The target is a bacterial protein containing a CO dehydrogenase flavoprotein C-terminal domain. The binding site takes in a strand near the start of the chain, the loop that follows it and the face of neighbouring strands.

Target sequence: MKPGDIVTAIIFPLPPENYAARYLKLGRNAIGDLAIVGVTALGYPDSSTPSGYAFRLALASVAPTPFVPAPAQTLLADTPISEAVIAEAAEAAMNACTPIDDVRGSARYRKLMVRNLTRQAITAVWEKIRQ

The starting design is a 79-residue minibinder: SPPRYVRVPLDEARNADPEIRAELERVVSLAEAGFTIDDIRVDIRNPDGSTRRLSSASLSLEQRRAIVALLVRDFRRRN

Predicted starting complex, target first:
């Protein structure tokens, strides 16, 4: 890009056609509050994985930048999806992040909420993409 | 099949078709998390009024982050 250039459009890649996504957050009751925890889940069918699916996950407000719980994503790609596997992936996401204590909550509380919200987000996505 | 893309006009995104806006919501959520930054492209208006397209290979990581941040802020402000 050069000085004076004007960006007029962004061409953005889309996930595979049968994808779904869910964003969940735990806030402190005010619009515009920073989330105590935020979870984004994206999922789509993927014939290249043993489970037949791929998930992309991101955790907000548990690190200085968005945190990707890679072990949870790997588990969901490698293992047939079930409620038990989703719960295990949520546990892996909780164990992978290292939040700090702050005014929004203790590190322990935020890890437990990561597990809860991640389980819910993955469940919602899977319910939409399972066929 | 080839990868699918959506073209988001920065001046016209607020008037997007509802189905396109739902897809953009999902993409914006992933962009907030940094998922798809590697494969964006941008349309540039030249001083003479013509346009050109820059691929992600022609944009630094800092430039890609700045462009995505503008899209995210604009979308969230309107939705």
């Amino acid at each position: 890009m050069k000085p004076g250039d004007i960006v007029t459009a962004i061409i953005f890649p889309l996930p595979p056609e049968n994808y779904a996504a869910r964003y969940l957050k735990l806030g402190r009751n005010a619009i515009g509050d920073l989330a105590i925890v935020g979870v984004t889940a994206l999922g789509y069918p993927d014939s290249s994985t043993p489970s037949g699916y791929a998930f992309r996950l991101a955790l907000a407000s548990v690190a200085p930048t968005p945190f990707v719980p890679a072990p949870a994503q790997t588990l969901l790609a490698d293992t047939p999806i079930s409620e038990a596997v989703i719960a295990e992936a949520a546990e892996a996401a909780m164990n992978a992040c290292t939040p700090i204590d702050d005014v929004r909550g203790s590190a322990r509380y935020r890890k437990l909420m990561v597990r809860n919200l991640t389980r819910q987000a993955i469940t919602a996505v899977w319910e939409k993409i399972r066929q | 099949s080839p990868p699918r893309y959506v073209r988001v006009p920065l001046d016209e995104a607020r008037n997007a078709d509802p189905e396109i806006r739902a897809e953009l919501e999902r993409v914006v959520s992933l962009a907030e998390a940094g998922f798809t930054i590697d494969d964006i492209r941008v349309d540039i208006r030249n001083p003479d009024g013509s346009t050109r397209r820059l691929s992600s290979a022609s944009l630094s990581l800092e430039q890609r982050r700045a462009i995505v941040a503008l899209l995210v802020r604009d979308f969230r402000r309107r939705n």

Nothing here is measured in a lab: both the structures and the effect of each swap are computed.

At the start, the binder's first and second strands form backbone hydrogen bonds with the target stretch from I6 to L14, while its two helices add side-chain contacts. Each candidate is built on the running best and compared with it, and every swap is in the binder.

The first candidate is F35Y. Should it be adopted, the target is predicted to be held more tightly. In the loop after the binder's first helix, F35 only grazes target R56, whereas Y35 lies against target L14, P15, L42, Y44 and R56. Tyrosine keeps the aromatic ring and adds a hydroxyl, and the gain probably comes from the ring settling into this largely hydrophobic patch. F35Y is carried forward.

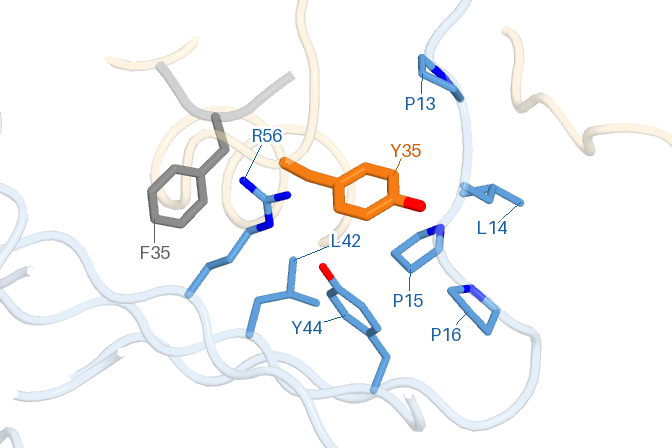
F35Y beside target L14, P15, L42, Y44 and R56, with the old side chain gray, the new one orange and target residues blue. Throughout, dashed lines are the polar contacts of just the one model drawn; the discussion ignores those that don't recur across predictions.

Next come R4Y and S29Y together. Predicted binding strength for this variant seems far lower than for the running best. In the binder's opening loop, R4 touches target L14 and E17 and hydrogen-bonds to the backbone of P15. Y4 retains only the backbone bond to target L14. On the first helix, Y29 gains a contact with target Y23. Losing arginine's reach and positive charge beside an acidic residue is a plausible cause, though either swap could be responsible.

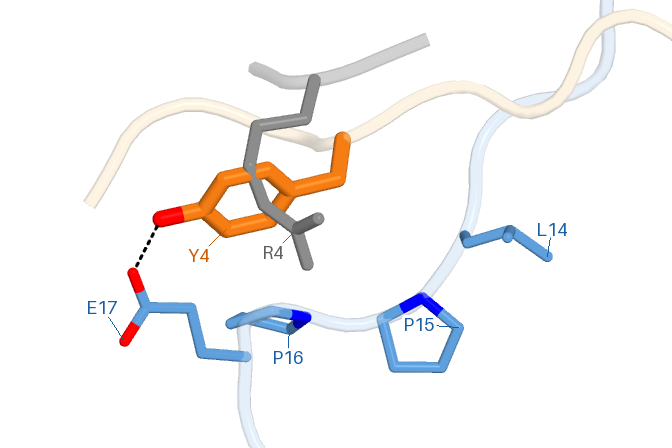
R4Y beside target L14, P15, P16 and E17.

With V6E and A33Q in place, the binder is expected to underperform the running best. On the first strand, E6 keeps valine's contacts with target F12 and L14. On the first helix, Q33 leaves target L42 and R56 for P66 and F67. The whole pose shifts, and binder V27 and L30 lose hold of target F12 and P15, respectively. Glutamine may be too long and polar for alanine's place, but its effect cannot be separated from that of the new charge at position 6.

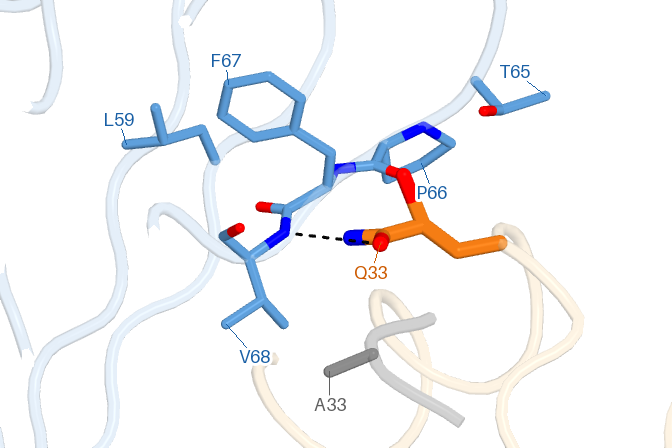
A33Q, with the old binder laid onto the new pose, near target T65, P66, F67 and V68.

The bottom line on R7K with R53S is poorer predicted binding. On the first strand, K7 touches target A9 and I11 just as arginine does. On the third strand, R53 rests against target I11, while S53 makes no lasting contact. The long hydrocarbon stem of arginine can cover a hydrophobic residue, so shortening it may be the cost here. Neither swap is kept.

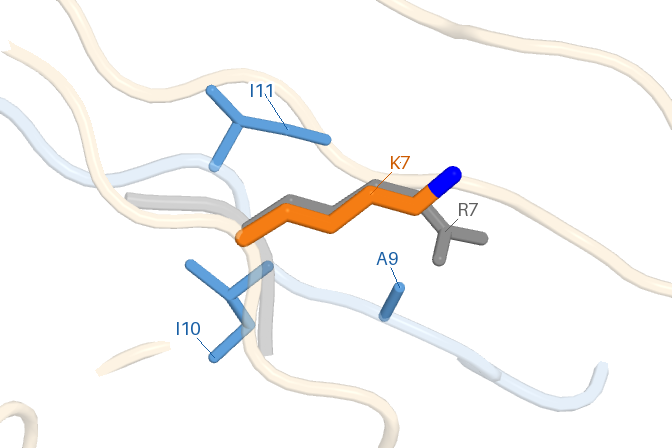
R7K beside target A9, I10 and I11.

For R4E with R7I, the computed affinity comes out far behind the running best. E4 stays against target L14 but loses the contact with E17 and the hydrogen bond to P15, and it brings a negative charge near that target glutamate. I7 reaches target I11 but no longer A9. Both candidates that replace R4 fare badly, which suggests that the arginine matters, although each includes a second swap.

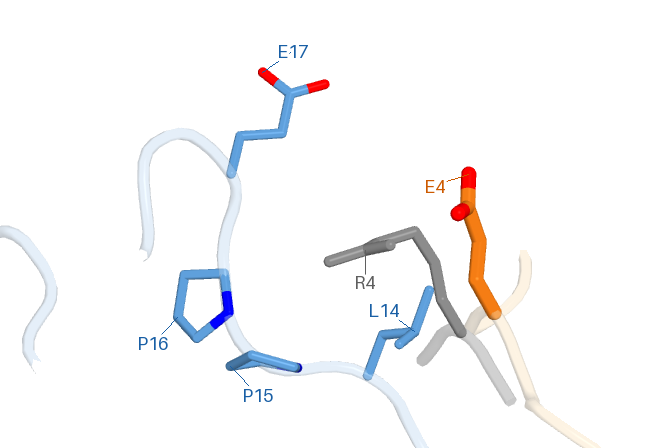
R4E beside target L14, P15, P16 and E17.

Should Y35E be adopted, the model expects the target to be held more weakly. E35 forms a salt bridge with target R56 and still touches L42, but it gives up L14, P15 and Y44. In this design, the charge pair apparently does not repay the loss of the ring's broad contact. Y35 stays.

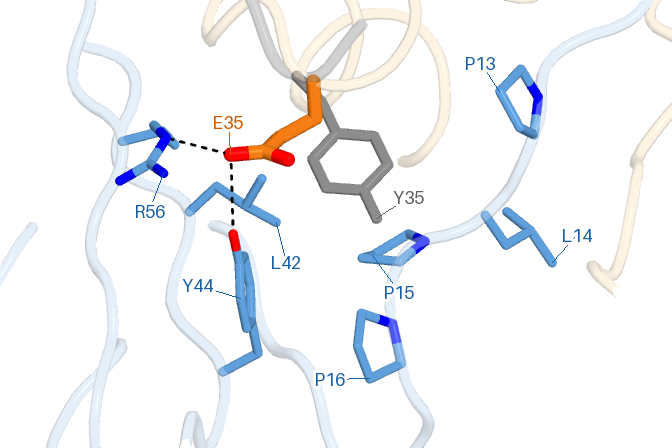
Y35E beside target L14, P15, L42, Y44 and R56.

Modelled binding strength for the L30F variant seems lower than for the running best. From the first helix, L30 nestles among target F12, P15, Y19 and L42. Phenylalanine trades target F12 for A21, and the nearby binder residues E32, A33 and Y35 each lose a contact. The rigid ring seems to fit this spot less well than leucine and to unsettle its neighbours.

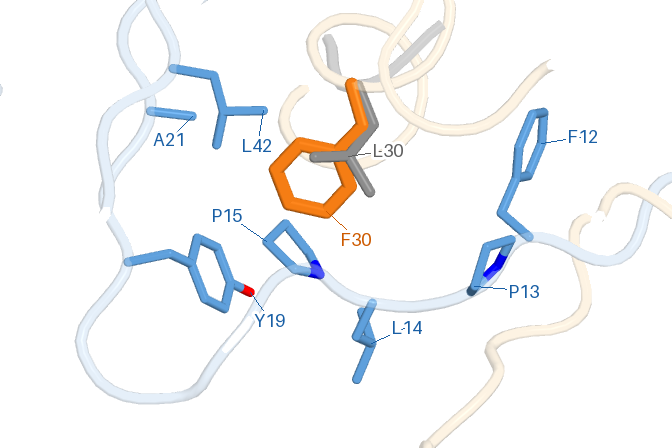
L30F among target F12, P15, Y19, A21 and L42.

With A33V in place, the binder is predicted to outperform the running best. Alanine touches target L42 and R56, and valine extends this to T40 and L57. Binder Y35 loses its contact with target R56, while V8 and T36 meet target F12. Valine's two extra methyl groups probably fill spare room against the target's strands without displacing the helix. A33V joins the running best.

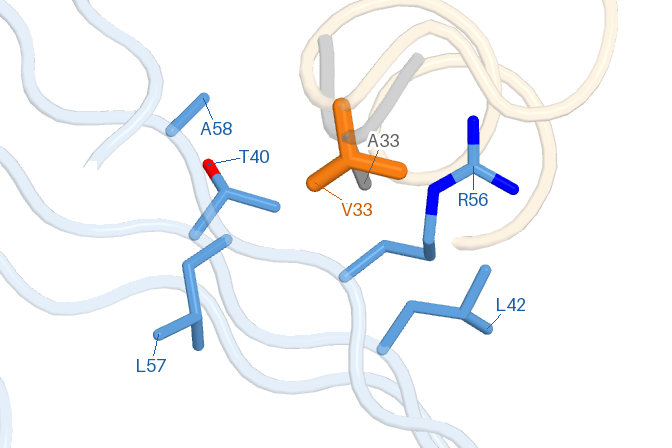
A33V against target T40, L42, R56 and L57.

The bottom line on T36Y is that predicted binding is about the same. In the binder's loop, T36 touches target F12 and P13, whereas Y36 touches only P13. Small gains elsewhere, including binder V68 meeting target F12, may offset that loss. The larger ring finds no new surface, and T36 is retained.

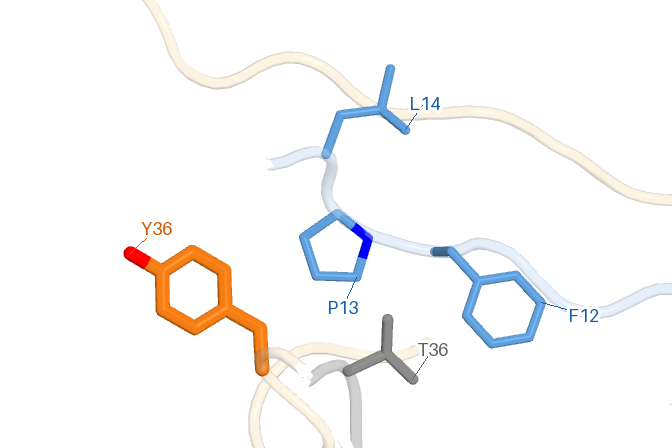
T36Y beside target F12, P13 and L14.

The affinity computed for V6L with Y35E, set against the running best, comes out roughly even. L6 makes the same contacts as valine. E35 again exchanges the hydrophobic patch for a salt bridge with target R56, while binder E23 and R26 move onto target L14 and P15. Since Y35E alone was predicted to weaken binding earlier, L6 or the now-present V33 may be compensating. A swap's effect can depend on its surroundings, and this pair is not kept.

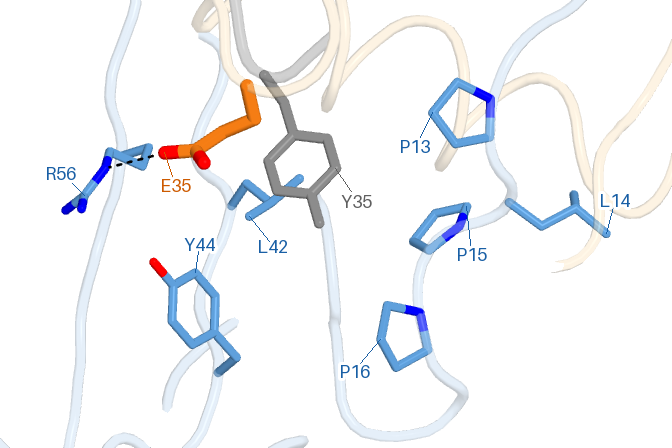
Y35E, in the candidate that also carries V6L, beside target L14, P15, L42, Y44 and R56.

Should S58M be adopted, the target is expected to be held about equally tightly. Neither serine nor methionine makes a stable contact from this binder loop, so the added hydrophobic side chain seems to have nothing to work with. The running best is unchanged.

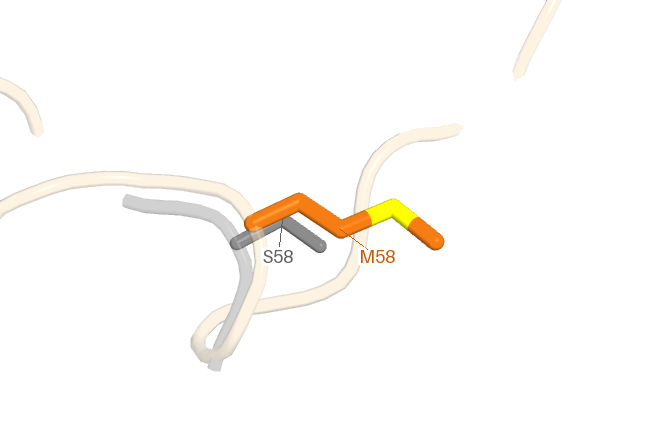
S58M, with no target residue close enough to be drawn.

Predicted binding strength for V8T with Y35L seems far lower than for the running best. On the first strand, T8 keeps the backbone bond to target I10 and the contact with F12, but it brings a hydroxyl into hydrophobic company. L35 touches target L42 and R56 and misses L14, P15 and Y44. Leucine does not reproduce the ring's coverage or offer glutamate's salt bridge, though T8 may share the blame.

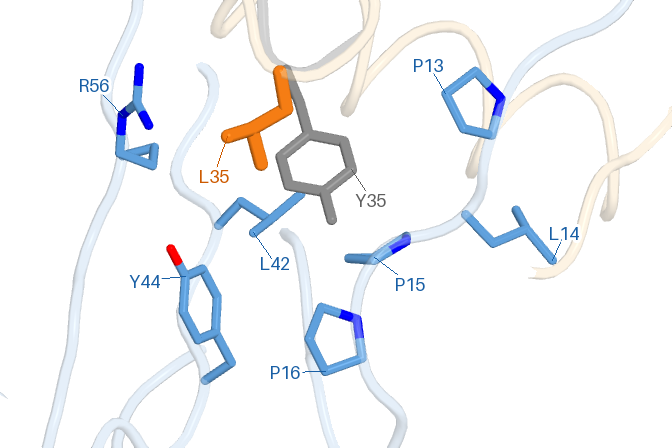
Y35L beside target L14, P15, L42, Y44 and R56.

With L71D in place, the binder is predicted to fall far short of the running best. From the second helix, L71 sits against target I10 and F12, while aspartate scarcely reaches I10. The swap removes hydrophobic contact and puts a charge where it is probably shielded from water with no partner. L71 stays.

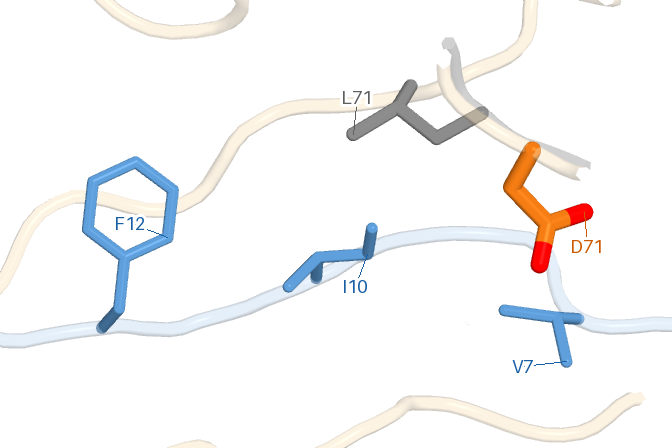
L71D near target V7, I10 and F12.

The bottom line on V6T with I40V is improved binding in the prediction. T6, similar in shape to valine, preserves the backbone bond to target F12 and the contact with L14. In the loop before the second strand, I40 touches target F12, and the smaller V40 touches I10 as well. Binder V8 and T36 meanwhile lose contact with target F12. A subtle repacking may explain the gain, but neither swap can take the credit alone. Both are carried forward.

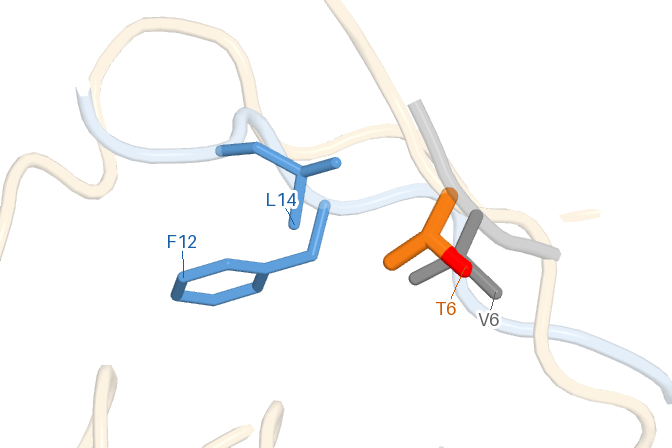
V6T beside target F12 and L14.

The predicted affinity of the V33L variant comes out far behind the running best. Valine fits against target T40, L42, R56 and L57, but with leucine the model finds no reliable placement for the binder, so there are no new contacts to interpret. One inference is that the space suits valine and cannot comfortably take a longer side chain.

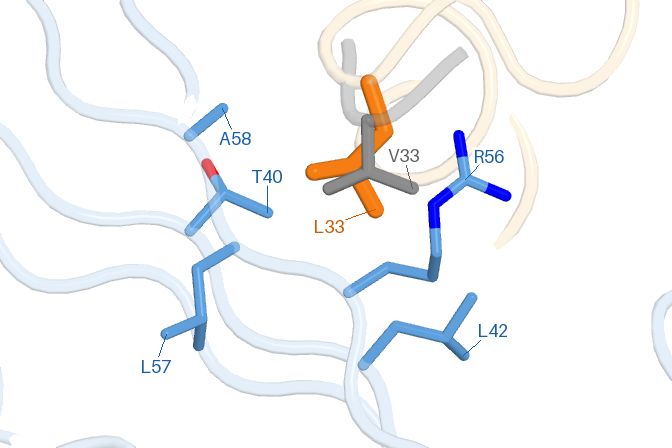
V33L near target T40, L42, R56 and L57.

Should S29N and R41M be adopted, the target is predicted to be held more tightly. On the first helix, S29 only brushes the target, whereas N29 rests against target T40. On the second strand, M41 keeps arginine's backbone bond and side-chain contact with target I11, now with an uncharged side chain that may suit isoleucine better. Binder R76 also gains a hydrogen bond to target T40. The contributions cannot be separated, and both swaps enter the running best.

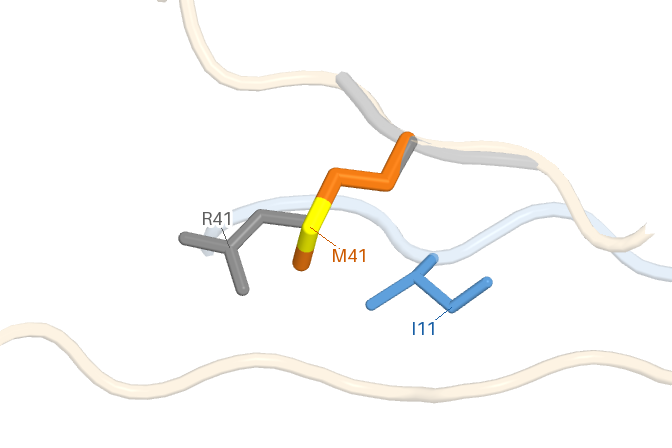
R41M beside target I11.

Computed binding strength for the L30I variant seems lower than for the running best. Isoleucine keeps target P15, Y19 and L42 but loses F12, just as phenylalanine does. It is the same size as leucine and branches closer to the backbone, so shape appears to matter here as well as hydrophobicity. L30 stays.

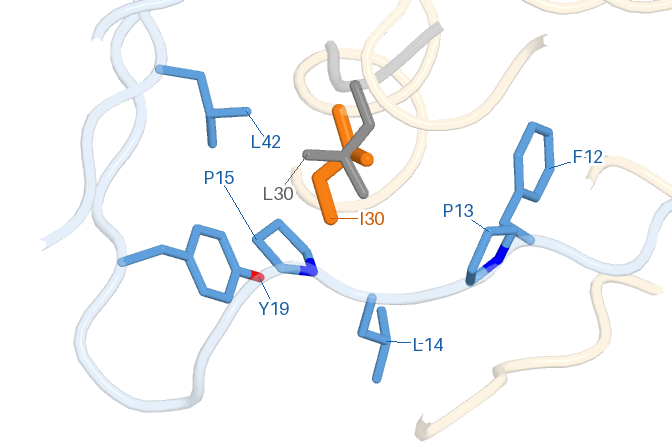
L30I among target F12, P15, Y19 and L42.

With V33L and L59F in place, the binder is expected to underperform the running best by a wide margin. This time L33 has a defined position, keeping valine's contacts and adding target A58, while binder Y35 loses target L14. In the loop after the third strand, F59 gives up leucine's contact with target M1. V33L alone also fares very badly, so crowding at position 33 may be enough to explain the result, despite the extra contact.

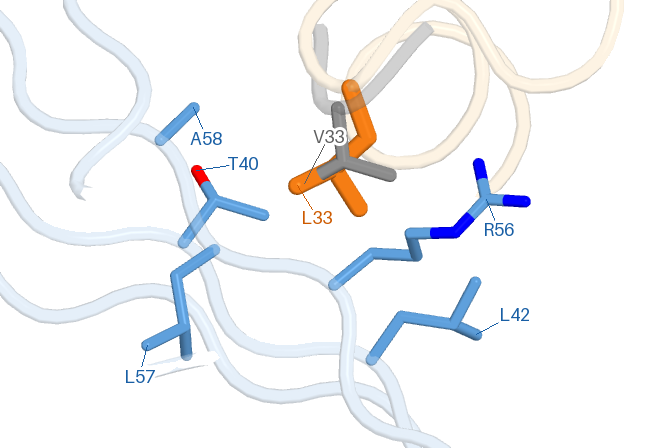
V33L, in the candidate that also carries L59F, against target T40, L42, R56, L57 and A58.

The bottom line on D39E is that predicted binding is essentially unaffected. From the loop before the second strand, both acidic residues touch target P13, and the extra methylene finds no new partner. D39 is retained.

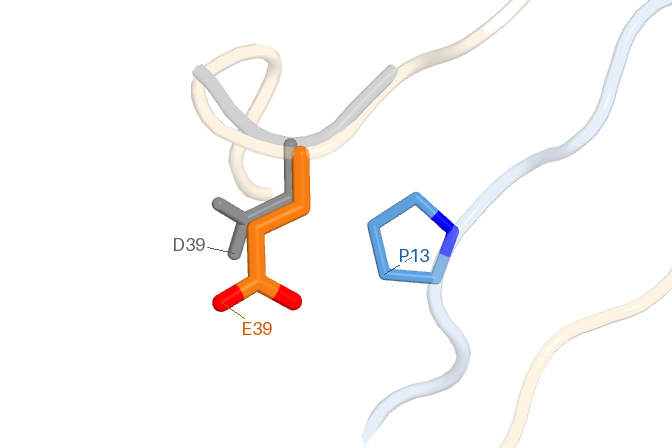
D39E beside target P13.

The best design overall carries V6T, S29N, A33V, F35Y, I40V and R41M. Its modelled interface is confident, and it is predicted to bind far better than the starting design.

Final sequence: SPPRYTRVPLDEARNADPEIRAELERVVNLAEVGYTIDDVMVDIRNPDGSTRRLSSASLSLEQRRAIVALLVRDFRRRN

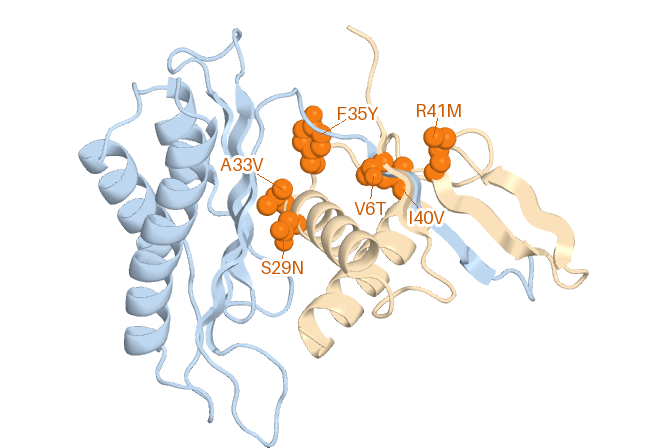
The final complex, with the target pale blue, the binder pale orange and the side chains that differ from the start shown as orange spheres.

The predictions favor a binder that pairs its backbone with the target stretch from I6 to L14, here through binder positions 4, 6, 8, 10, 41, 43 and 45, and covers the adjoining hydrophobic surface with closely fitted side chains. The clearest preferences are leucine at binder position 71 against target I10, leucine at 30 among target F12, P15, Y19 and L42, valine at 33 against target T40, L42, R56 and L57, and tyrosine at 35 across target L14, P15, L42 and Y44.

Evidence from paired swaps is less certain. It supports keeping the binder's R4 near target E17, and R7 and R53 beside target I11, and it favors T6 with V40 and N29 with M41.

The predictions argue against aspartate at binder position 71, phenylalanine or isoleucine at 30, and side chains longer than valine at 33. Trading the ring at 35 for a salt bridge at best breaks even, and the larger side chains tried at 36, 39 and 58 reach no new target surface and bring no predicted gain.